Target, the Tir chaperone family protein CesT from Pseudomonas: MMDSQAVDTQAFLDAFMTLMQECAMPLFEEARTYAQGAGLEVRLELHGAEKASPGLCLLVNYPDGQLEHGFNSCCITAEPSLQKVLHEDFYSDSNQRRVQRGKLASINQMVLHTRLATFFQTAFGLQPDYIAKQHPTGFW

Starting antibody Fv: VH: EVKLVESGGGLVKPGGSLKLSCTASGITLSDYYMSWVRQIPEKRLEWVASISMTGGIYYPDSVKGRFTISRDNVRNILYLQMSSLRSEDTALYYCARGFSLDYWGQGTLVTVSS VL: DIVMTQAAFSNPVTLGTSASISCRSTKSYSSSINFISLYWYLQKPGQSPQLLIYQLSYRASGVPDRFSSSGSGTDFTLRISRVEAEDVGVYYCAQSLGHIYTFGGGTKLEIK

Modelled complex:
Amino acid sequence: MMDSQAVDTQAFLDAFMTLMQECAMPLFEEARTYAQGAGLEVRLELHGAEKASPGLCLLVNYPDGQLEHGFNSCCITAEPSLQKVLHEDFYSDSNQRRVQRGKLASINQMVLHTRLATFFQTAFGLQPDYIAKQHPTGFW
Amino acid sequence: EVKLVESGGGLVKPGGSLKLSCTASGITLSDYYMSWVRQIPEKRLEWVASISMTGGIYYPDSVKGRFTISRDNVRNILYLQMSSLRSEDTALYYCARGFSLDYWGQGTLVTVSS
Amino acid sequence: DIVMTQAAFSNPVTLGTSASISCRSTKSYSSSINFISLYWYLQKPGQSPQLLIYQLSYRASGVPDRFSSSGSGTDFTLRISRVEAEDVGVYYCAQSLGHIYTFGGGTKLEIK
Repeated sequence: MMDSQAVDTQAFLDAFMTLMQECAMPLFEEARTYAQGAGLEVRLELHGAEKASPGLCLLVNYPDGQLEHGFNSCCITAEPSLQKVLHEDFYSDSNQRRVQRGKLASINQMVLHTRLATFFQTAFGLQPDYIAKQHPTGFW
Repeated sequence: EVKLVESGGGLVKPGGSLKLSCTASGITLSDYYMSWVRQIPEKRLEWVASISMTGGIYYPDSVKGRFTISRDNVRNILYLQMSSLRSEDTALYYCARGFSLDYWGQGTLVTVSS
Repeated sequence: DIVMTQAAFSNPVTLGTSASISCRSTKSYSSSINFISLYWYLQKPGQSPQLLIYQLSYRASGVPDRFSSSGSGTDFTLRISRVEAEDVGVYYCAQSLGHIYTFGGGTKLEIK
């Protein structure tokens, strides 16, 4: 029988994976399609899939012809030992990180759309119309 | 506890219209990515429409312009409005919950025949 | 469009032994996309499809651990250890990249 900590960690990971599948994946797929339509290079990548801290990242950059720019990333990572979710944005041109920890409930439509809208505006000066249409009151 | 019940299927002539309903209980539809998937008897499954939790709407080319997915959040009902129906639209139509399609109703049969 | 291809029948298996069901996609998947939307469903006779596997290798709630799935590139496999009579049905693979779902043609599991 696993001890109480090991059971709690597995329950957290199971819930995290469900939220990633049912909430984060559809939103990040929308963002990938948007970035491609805007002419950007984009990847959707899994981080730490074989480890105890899985995560999902959207990596976006200018096209190859603008090589002085690095990738910008918008990531969600599990921190099971802390029972927390790490929300991390990285901006290559400014070399800045924006990091915030939340509970599992922080993986939701409003939070992720707000992060994605901020990410595209900060990194590229873009305002994703598909996010604005889904939140017509203008709240981010 | 969760139930998805499709209704509104029936016999229609080619070129006709039909509106399918999926009544949900045990869940709130607006919290879920929702889809319609059809199955020709003894043949493959074919996805026909999805609506995201925030109102994003997706169709395959085969039904785009002819089918409309929508949702009534007050009554907790998912709809599929079908128009310009063709014989190849004959199928059992399921509604399914979630991006993973983790719960399916029993389906409602649509037959398009002269 | 991403096409998912399955053989219509599995090799018949004896109860209590293992079965494998193959699925091939027209899109090549690298290891960095293991978090992608790749699924397995079972449709038992007279029933609606039920989810077995999501994100390539994760079991849906209530699915026994004798079901497992793996793959890379274009080739994916569902494995069923200790096949039981209740496992009879048609198995579908599917994917949902870009919000576009495509299903394999289904593989019927046969028991000797």

The site centers on a helical stretch of CesT where the polar Q21 and the acidic E22, E29 and E30 surround the nonpolar M25 and P26. Strand residue L46 lies toward one edge, and Q109 and Q134 toward the other. Antibody residues carry the prefix HC (heavy chain) or LC (light chain), numbered sequentially along each chain, and unprefixed residues belong to the target.

All structures and binding outcomes here are computed, with no affinity measurements behind them. Each variant is compared with the parent sequence, the best design up to that point.

## Variant 1: HC S100G/LC Y58M

HC S100, in CDR-H3, rests against Q21 and hydrogen bonds to E22, while LC Y58, in CDR-L2, lies against M17. The substitutions are predicted to diminish binding. The antibody docks differently, with the glycine grazing Q66 and the methionine finding no stable partner. Losing the serine hydroxyl may loosen the hold on E22, though the lost aromatic ring could also matter.

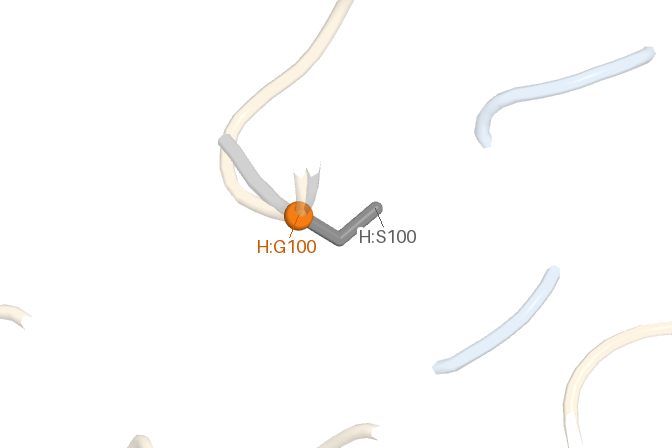
HC S100G with the old binder overlaid on the new pose, old side chain in gray and new in orange; target residues, blue in these close-ups, are too distant to appear. These views use one predicted model apiece and draw its polar contacts as dashes; the discussion ignores those that don't recur across predictions.

## Variant 2: HC Y58S/LC Y39Q

Both tyrosines make hydrogen bonds, HC Y58 to E30 and LC Y39 to Q21. Replacing them is predicted to destabilize the complex severely, and no reliable docking emerges. Serine and glutamine are polar too, but probably lack the reach and rigid bulk of the rings they replace.

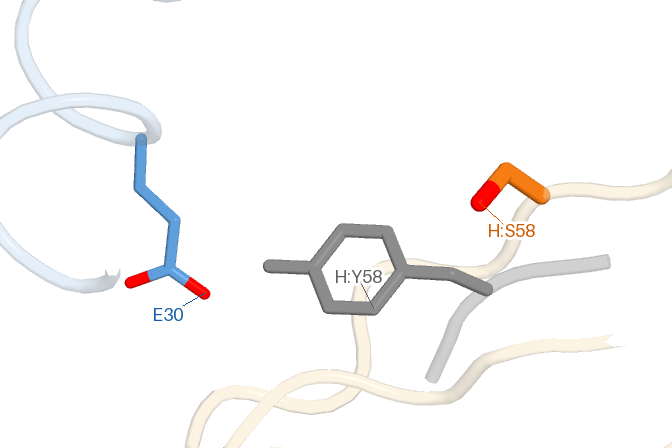
HC Y58S beside target E30.

## Variant 3: HC G98Y/LC F35Y/LC Q55V

HC G98 only brushes E22, LC F35 contacts L46, and LC Q55 lies against Q21 and hydrogen bonds to it. Predicted binding diminishes sharply, leaving no trustworthy pose. Valine cannot reproduce the glutamine's hydrogen bond, and a tyrosine in place of glycine may crowd CDR-H3.

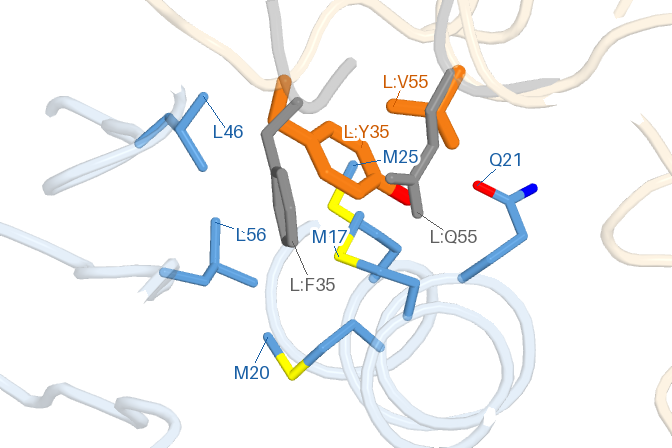
LC F35Y/LC Q55V overlaid on the parent pose, near Q21, M25 and L46.

## Variant 4: HC F99L/LC Y58P

HC F99 covers M25 and P26 while its backbone hydrogen bonds to E22, and LC Y58 touches M17. This pair is predicted to destabilize the complex greatly, and the antibody cannot be placed with confidence. Leucine lacks the flat face that suits packing against proline, and the new proline may distort CDR-L2.

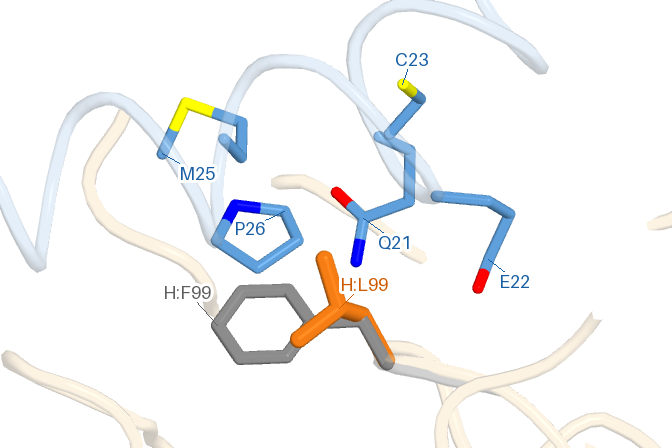
HC F99L overlaid on the parent pose, near E22, M25 and P26.

## Variant 5: HC G98L/HC F99V

These CDR-H3 neighbors sit at the center of the site, the glycine just reaching E22 and the phenylalanine covering M25 and P26. The variant is predicted to diminish binding drastically, again without a dependable pose. The loop may need both a small residue at HC 98 and a ring at HC 99, although neither is tested alone.

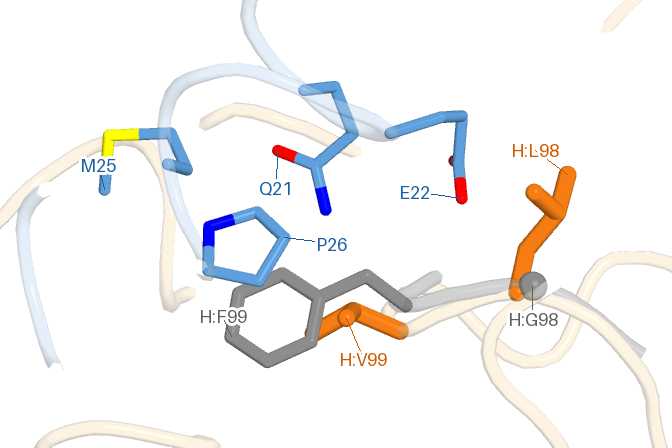
HC G98L/HC F99V overlaid on the parent pose, near Q21, E22, M25 and P26.

## Variant 6: HC M53F/LC Y58R

HC M53, in CDR-H2, nestles against C23 and Q109, and LC Y58 against M17. The prediction is a strongly destabilized complex. Yet the phenylalanine keeps the methionine's partners and adds L27, while the arginine retains M17 and forms a salt bridge with D14. The contacts do not explain this result, a reminder that extra contacts need not improve a design.

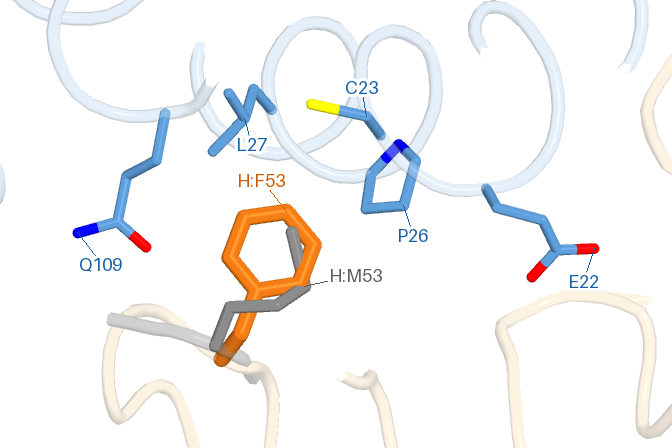
HC M53F among C23, P26, L27 and Q109.

## Variant 7: HC S30T/HC Y58K

HC S30, in CDR-H1, skims Q109, and HC Y58 hydrogen bonds to E30. These substitutions are predicted to diminish binding steeply, and no credible docking remains. Lysine looks like a natural partner for glutamate, but together with variant 2 this suggests that the tyrosine's shape matters. The threonine may share responsibility.

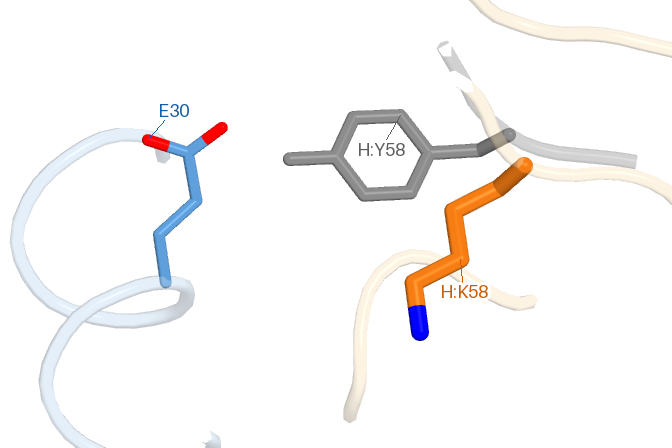
HC Y58K beside target E30.

## Variant 8: HC G56W/LC I36L/LC G98N

HC G56 lightly touches E30 and Q134, LC I36 has no lasting target contact, and the backbone of LC G98 hydrogen bonds to E29. Together the changes are predicted to destabilize the complex heavily, leaving the pose unresolved. Tryptophan may be too large for its space, or CDR-L3 may need a backbone shape that glycine adopts most easily.

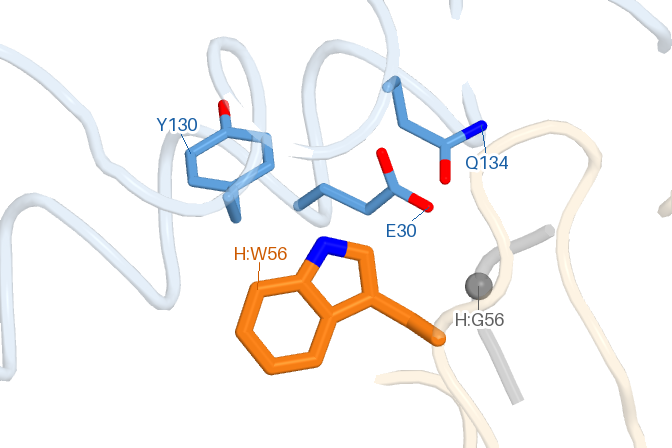
HC G56W near E30, Y130 and Q134.

## Variant 9: HC F99Y/LC F35N

HC F99 lies over M25 and P26 with a backbone bond to E22, and LC F35, in CDR-L1, meets L46. The pair is predicted to boost binding and becomes the parent sequence.

The tyrosine preserves the phenylalanine's contacts and also packs against E22. The asparagine only grazes L44, E45 and L46, and HC T54 gains contact with H135. Tyrosine plausibly suits a nonpolar patch ringed by glutamates, since it offers both a ring and a hydroxyl, but the gain cannot be assigned to either substitution.

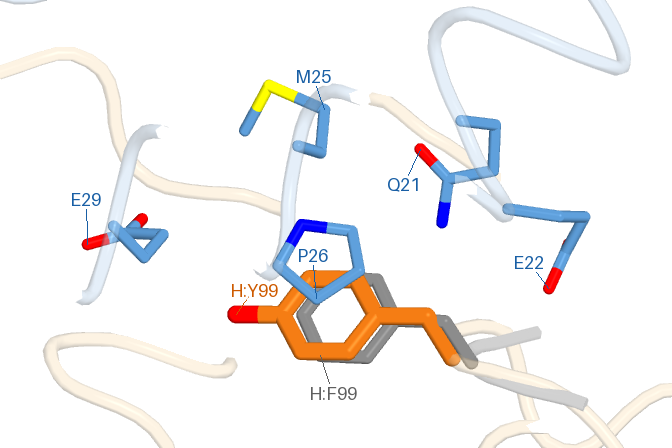
HC F99Y near E22, M25, P26 and E29.

## Variant 10: HC Y99F/LC N35L/LC H99F

HC Y99 contacts E22, M25 and P26, and LC N35 brushes the strand around L44. LC H99, in CDR-L3, lies against P26, E29 and E30 and hydrogen bonds to the P26 backbone. This combination is predicted to diminish binding markedly.

The pose shifts. The leucine packs against M25, L44 and L46, but the histidine's hydrogen bond disappears, as does that from LC Y39 to Q21, and HC T54 leaves H113 and H135. Stripping polar groups from all three positions may leave the acidic surface poorly matched.

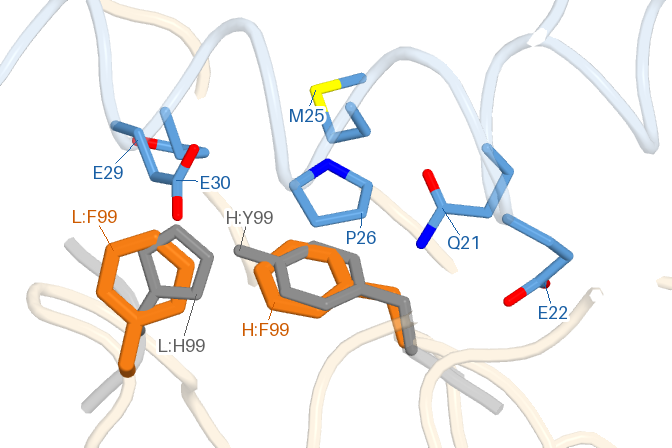
HC Y99F/LC H99F around E22, M25, P26, E29 and E30.

## Variant 11: HC G56I/LC N34G/LC H99F

HC G56 is at the fringe of E30 and Q134, and LC N34 at the fringe of R32. LC H99 contacts P26, E29 and E30, with its bond to the P26 backbone. The variant is predicted to stabilize the complex, and all three substitutions carry forward.

The isoleucine packs against Q134, the glycine skims R43 and L44, and the phenylalanine keeps the histidine's packing without its hydrogen bond. HC Y99 now hydrogen bonds to E29, and the LC S31 backbone to R43, while HC Y58 releases E30 and HC T54 leaves H113 and H135. Glycine may let CDR-L1 settle against the strand. LC H99F also appears in variant 10, so its value probably depends on its company.

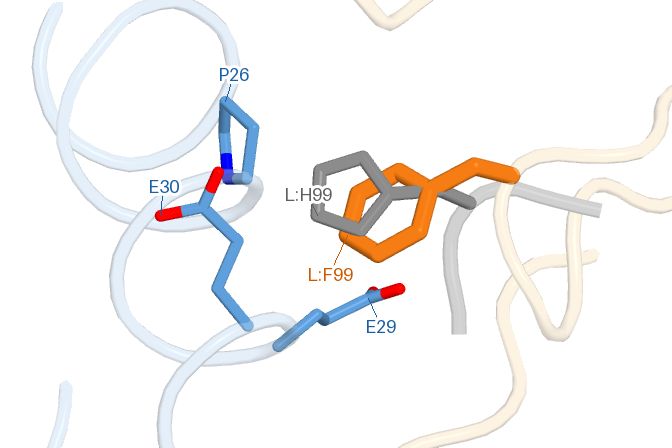
LC H99F against P26, E29 and E30.

## Variant 12: HC Y99F/LC F99Q

HC Y99 covers M25 and P26 and hydrogen bonds to E29 and, through its backbone, to E22. LC F99 lies across P26, E29 and E30. A large destabilization of the complex is predicted.

The phenylalanine keeps the packing but cannot bond to E29, and the glutamine bonds to the P26 backbone but gives up the ring's packing. The HC S100 backbone bond to E22 and the LC Y39 bond to Q21 also vanish. Both reversions of HC Y99 fare poorly, which suggests that its hydroxyl matters.

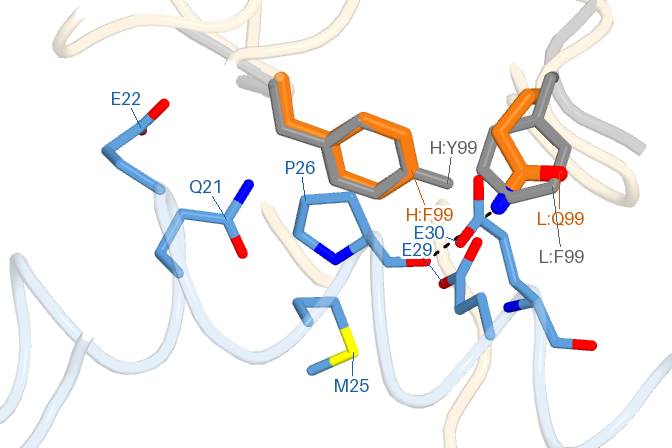
HC Y99F/LC F99Q around E22, M25, P26, E29 and E30.

## Variant 13: LC S31A/LC Y54S/LC Q55S

The LC S31 backbone bonds to R43, and framework residue LC Y54 leans on Q21. LC Q55 hydrogen bonds to Q21 and packs against it, M25 and L46. Shrinking all three is predicted to diminish binding substantially.

Both new serines hydrogen bond to Q21, but the packing is gone, the alanine only grazes R43, and HC Y99 loses E29. Hydrogen bonds alone apparently cannot replace side chains that fill the space around Q21.

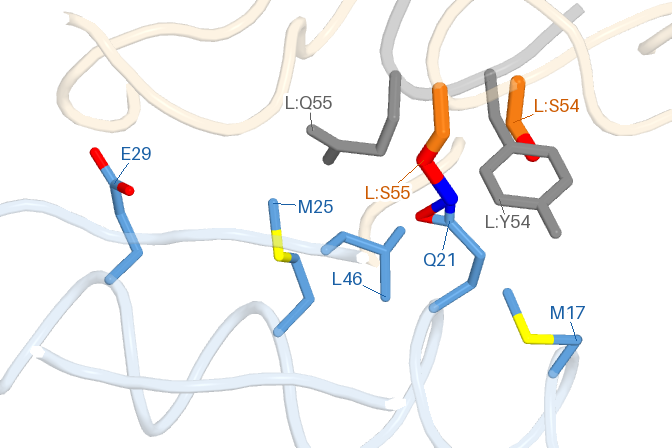
LC Y54S/LC Q55S near M17, Q21, M25 and L46.

## Variant 14: HC S100N/LC S37L

HC S100 touches Q21 and bonds to E22 through both backbone and side chain, while LC S37 hydrogen bonds to E29. The changes are predicted to destabilize the complex profoundly, with no convincing pose. Asparagine may not fit where serine does, and leucine puts a nonpolar group beside a carboxylate.

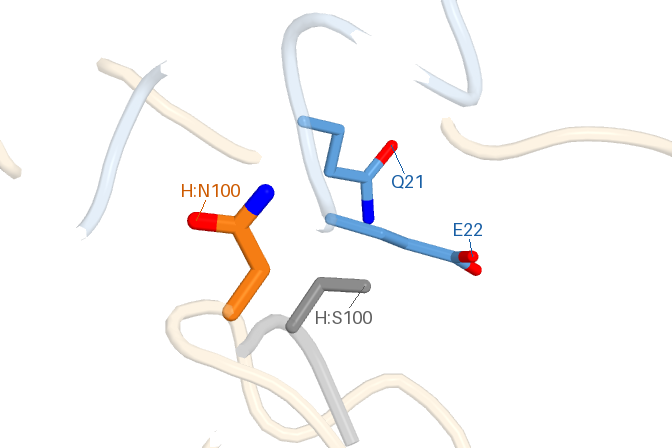
HC S100N beside Q21 and E22.

## Variant 15: HC I56V/HC D102N

HC I56 rests on Q134, and HC D102, in CDR-H3, holds its negative charge close to E22. These substitutions are predicted to boost binding and pass into the parent sequence.

The valine keeps the Q134 contact, and the asparagine hydrogen bonds to E22. Trading charge repulsion for a hydrogen bond, with almost no change in size, is the likeliest explanation, though the valine may contribute.

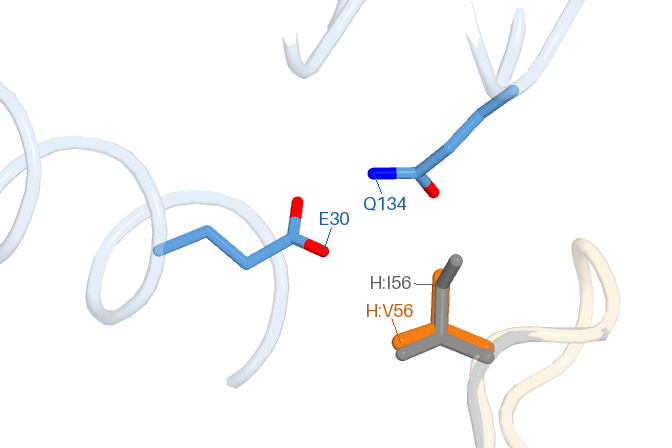
HC I56V near E30 and Q134.

## Variant 16: HC S100R/LC L97I

HC S100 contacts Q21 and hydrogen bonds to E22, and LC L97 just reaches R32. The pair is predicted to diminish binding dramatically. The antibody docks elsewhere, with the arginine brushing D64, G65 and Q66 and the isoleucine against F124 and G125. Despite its complementary charge, arginine is probably too long for the serine's place beside E22.

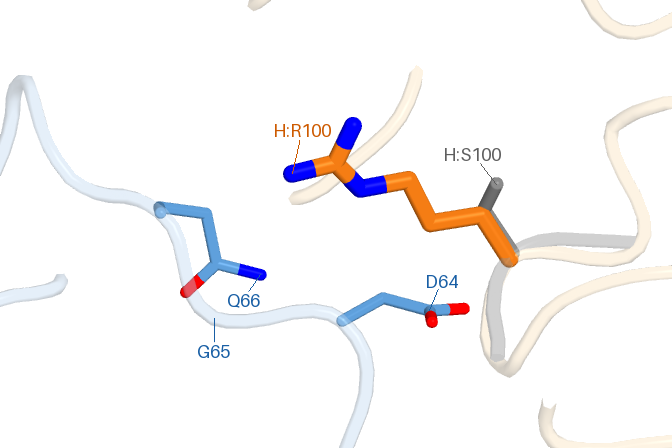
HC S100R near D64, G65 and Q66, with the old binder overlaid on the new pose.

## What the target wants

The best design is variant 15, which carries HC G56V/HC F99Y/HC D102N/LC N34G/LC F35N/LC H99F relative to the start. It is predicted to stabilize the complex greatly over the starting antibody, and its interface is modelled with confidence.

Final sequence: VH: EVKLVESGGGLVKPGGSLKLSCTASGITLSDYYMSWVRQIPEKRLEWVASISMTGVIYYPDSVKGRFTISRDNVRNILYLQMSSLRSEDTALYYCARGYSLNYWGQGTLVTVSS VL: DIVMTQAAFSNPVTLGTSASISCRSTKSYSSSIGNISLYWYLQKPGQSPQLLIYQLSYRASGVPDRFSSSGSGTDFTLRISRVEAEDVGVYYCAQSLGFIYTFGGGTKLEIK

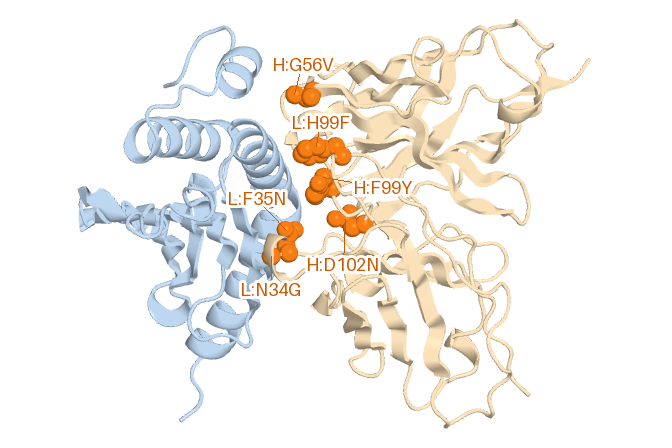
The final complex, with the target in pale blue, the binder in pale orange and the substituted side chains as orange spheres.

Because substitutions are always tested in groups, preferences at single positions remain inferences. At the center, the predictions favor aromatic rings around P26, supplied by HC Y33, HC Y99 and LC F99, with HC Y99 also covering M25. Around that core they favor neutral hydrogen bond donors for the glutamates: HC S100 and HC N102 for E22, and HC Y99, LC N35 and LC S37 for E29.

Q21 is best served by side chains with some bulk, LC Y54 and LC Q55. At one edge, the backbones of LC I33 and LC N35 pair with L44, and LC Y58 meets L46 and G48. At the other, HC M53 and HC T54 contact Q109, while HC T54 and a modest branched residue at HC 56 engage Q134.

The predictions argue against an acid beside E22, bulk at HC 98, an aliphatic residue at HC 99, and replacing HC S100 or either chain's Y58. They give no support to adding lysine or arginine simply because the site is acidic, and instead favor neutral polar groups that fit closely around an aromatic core.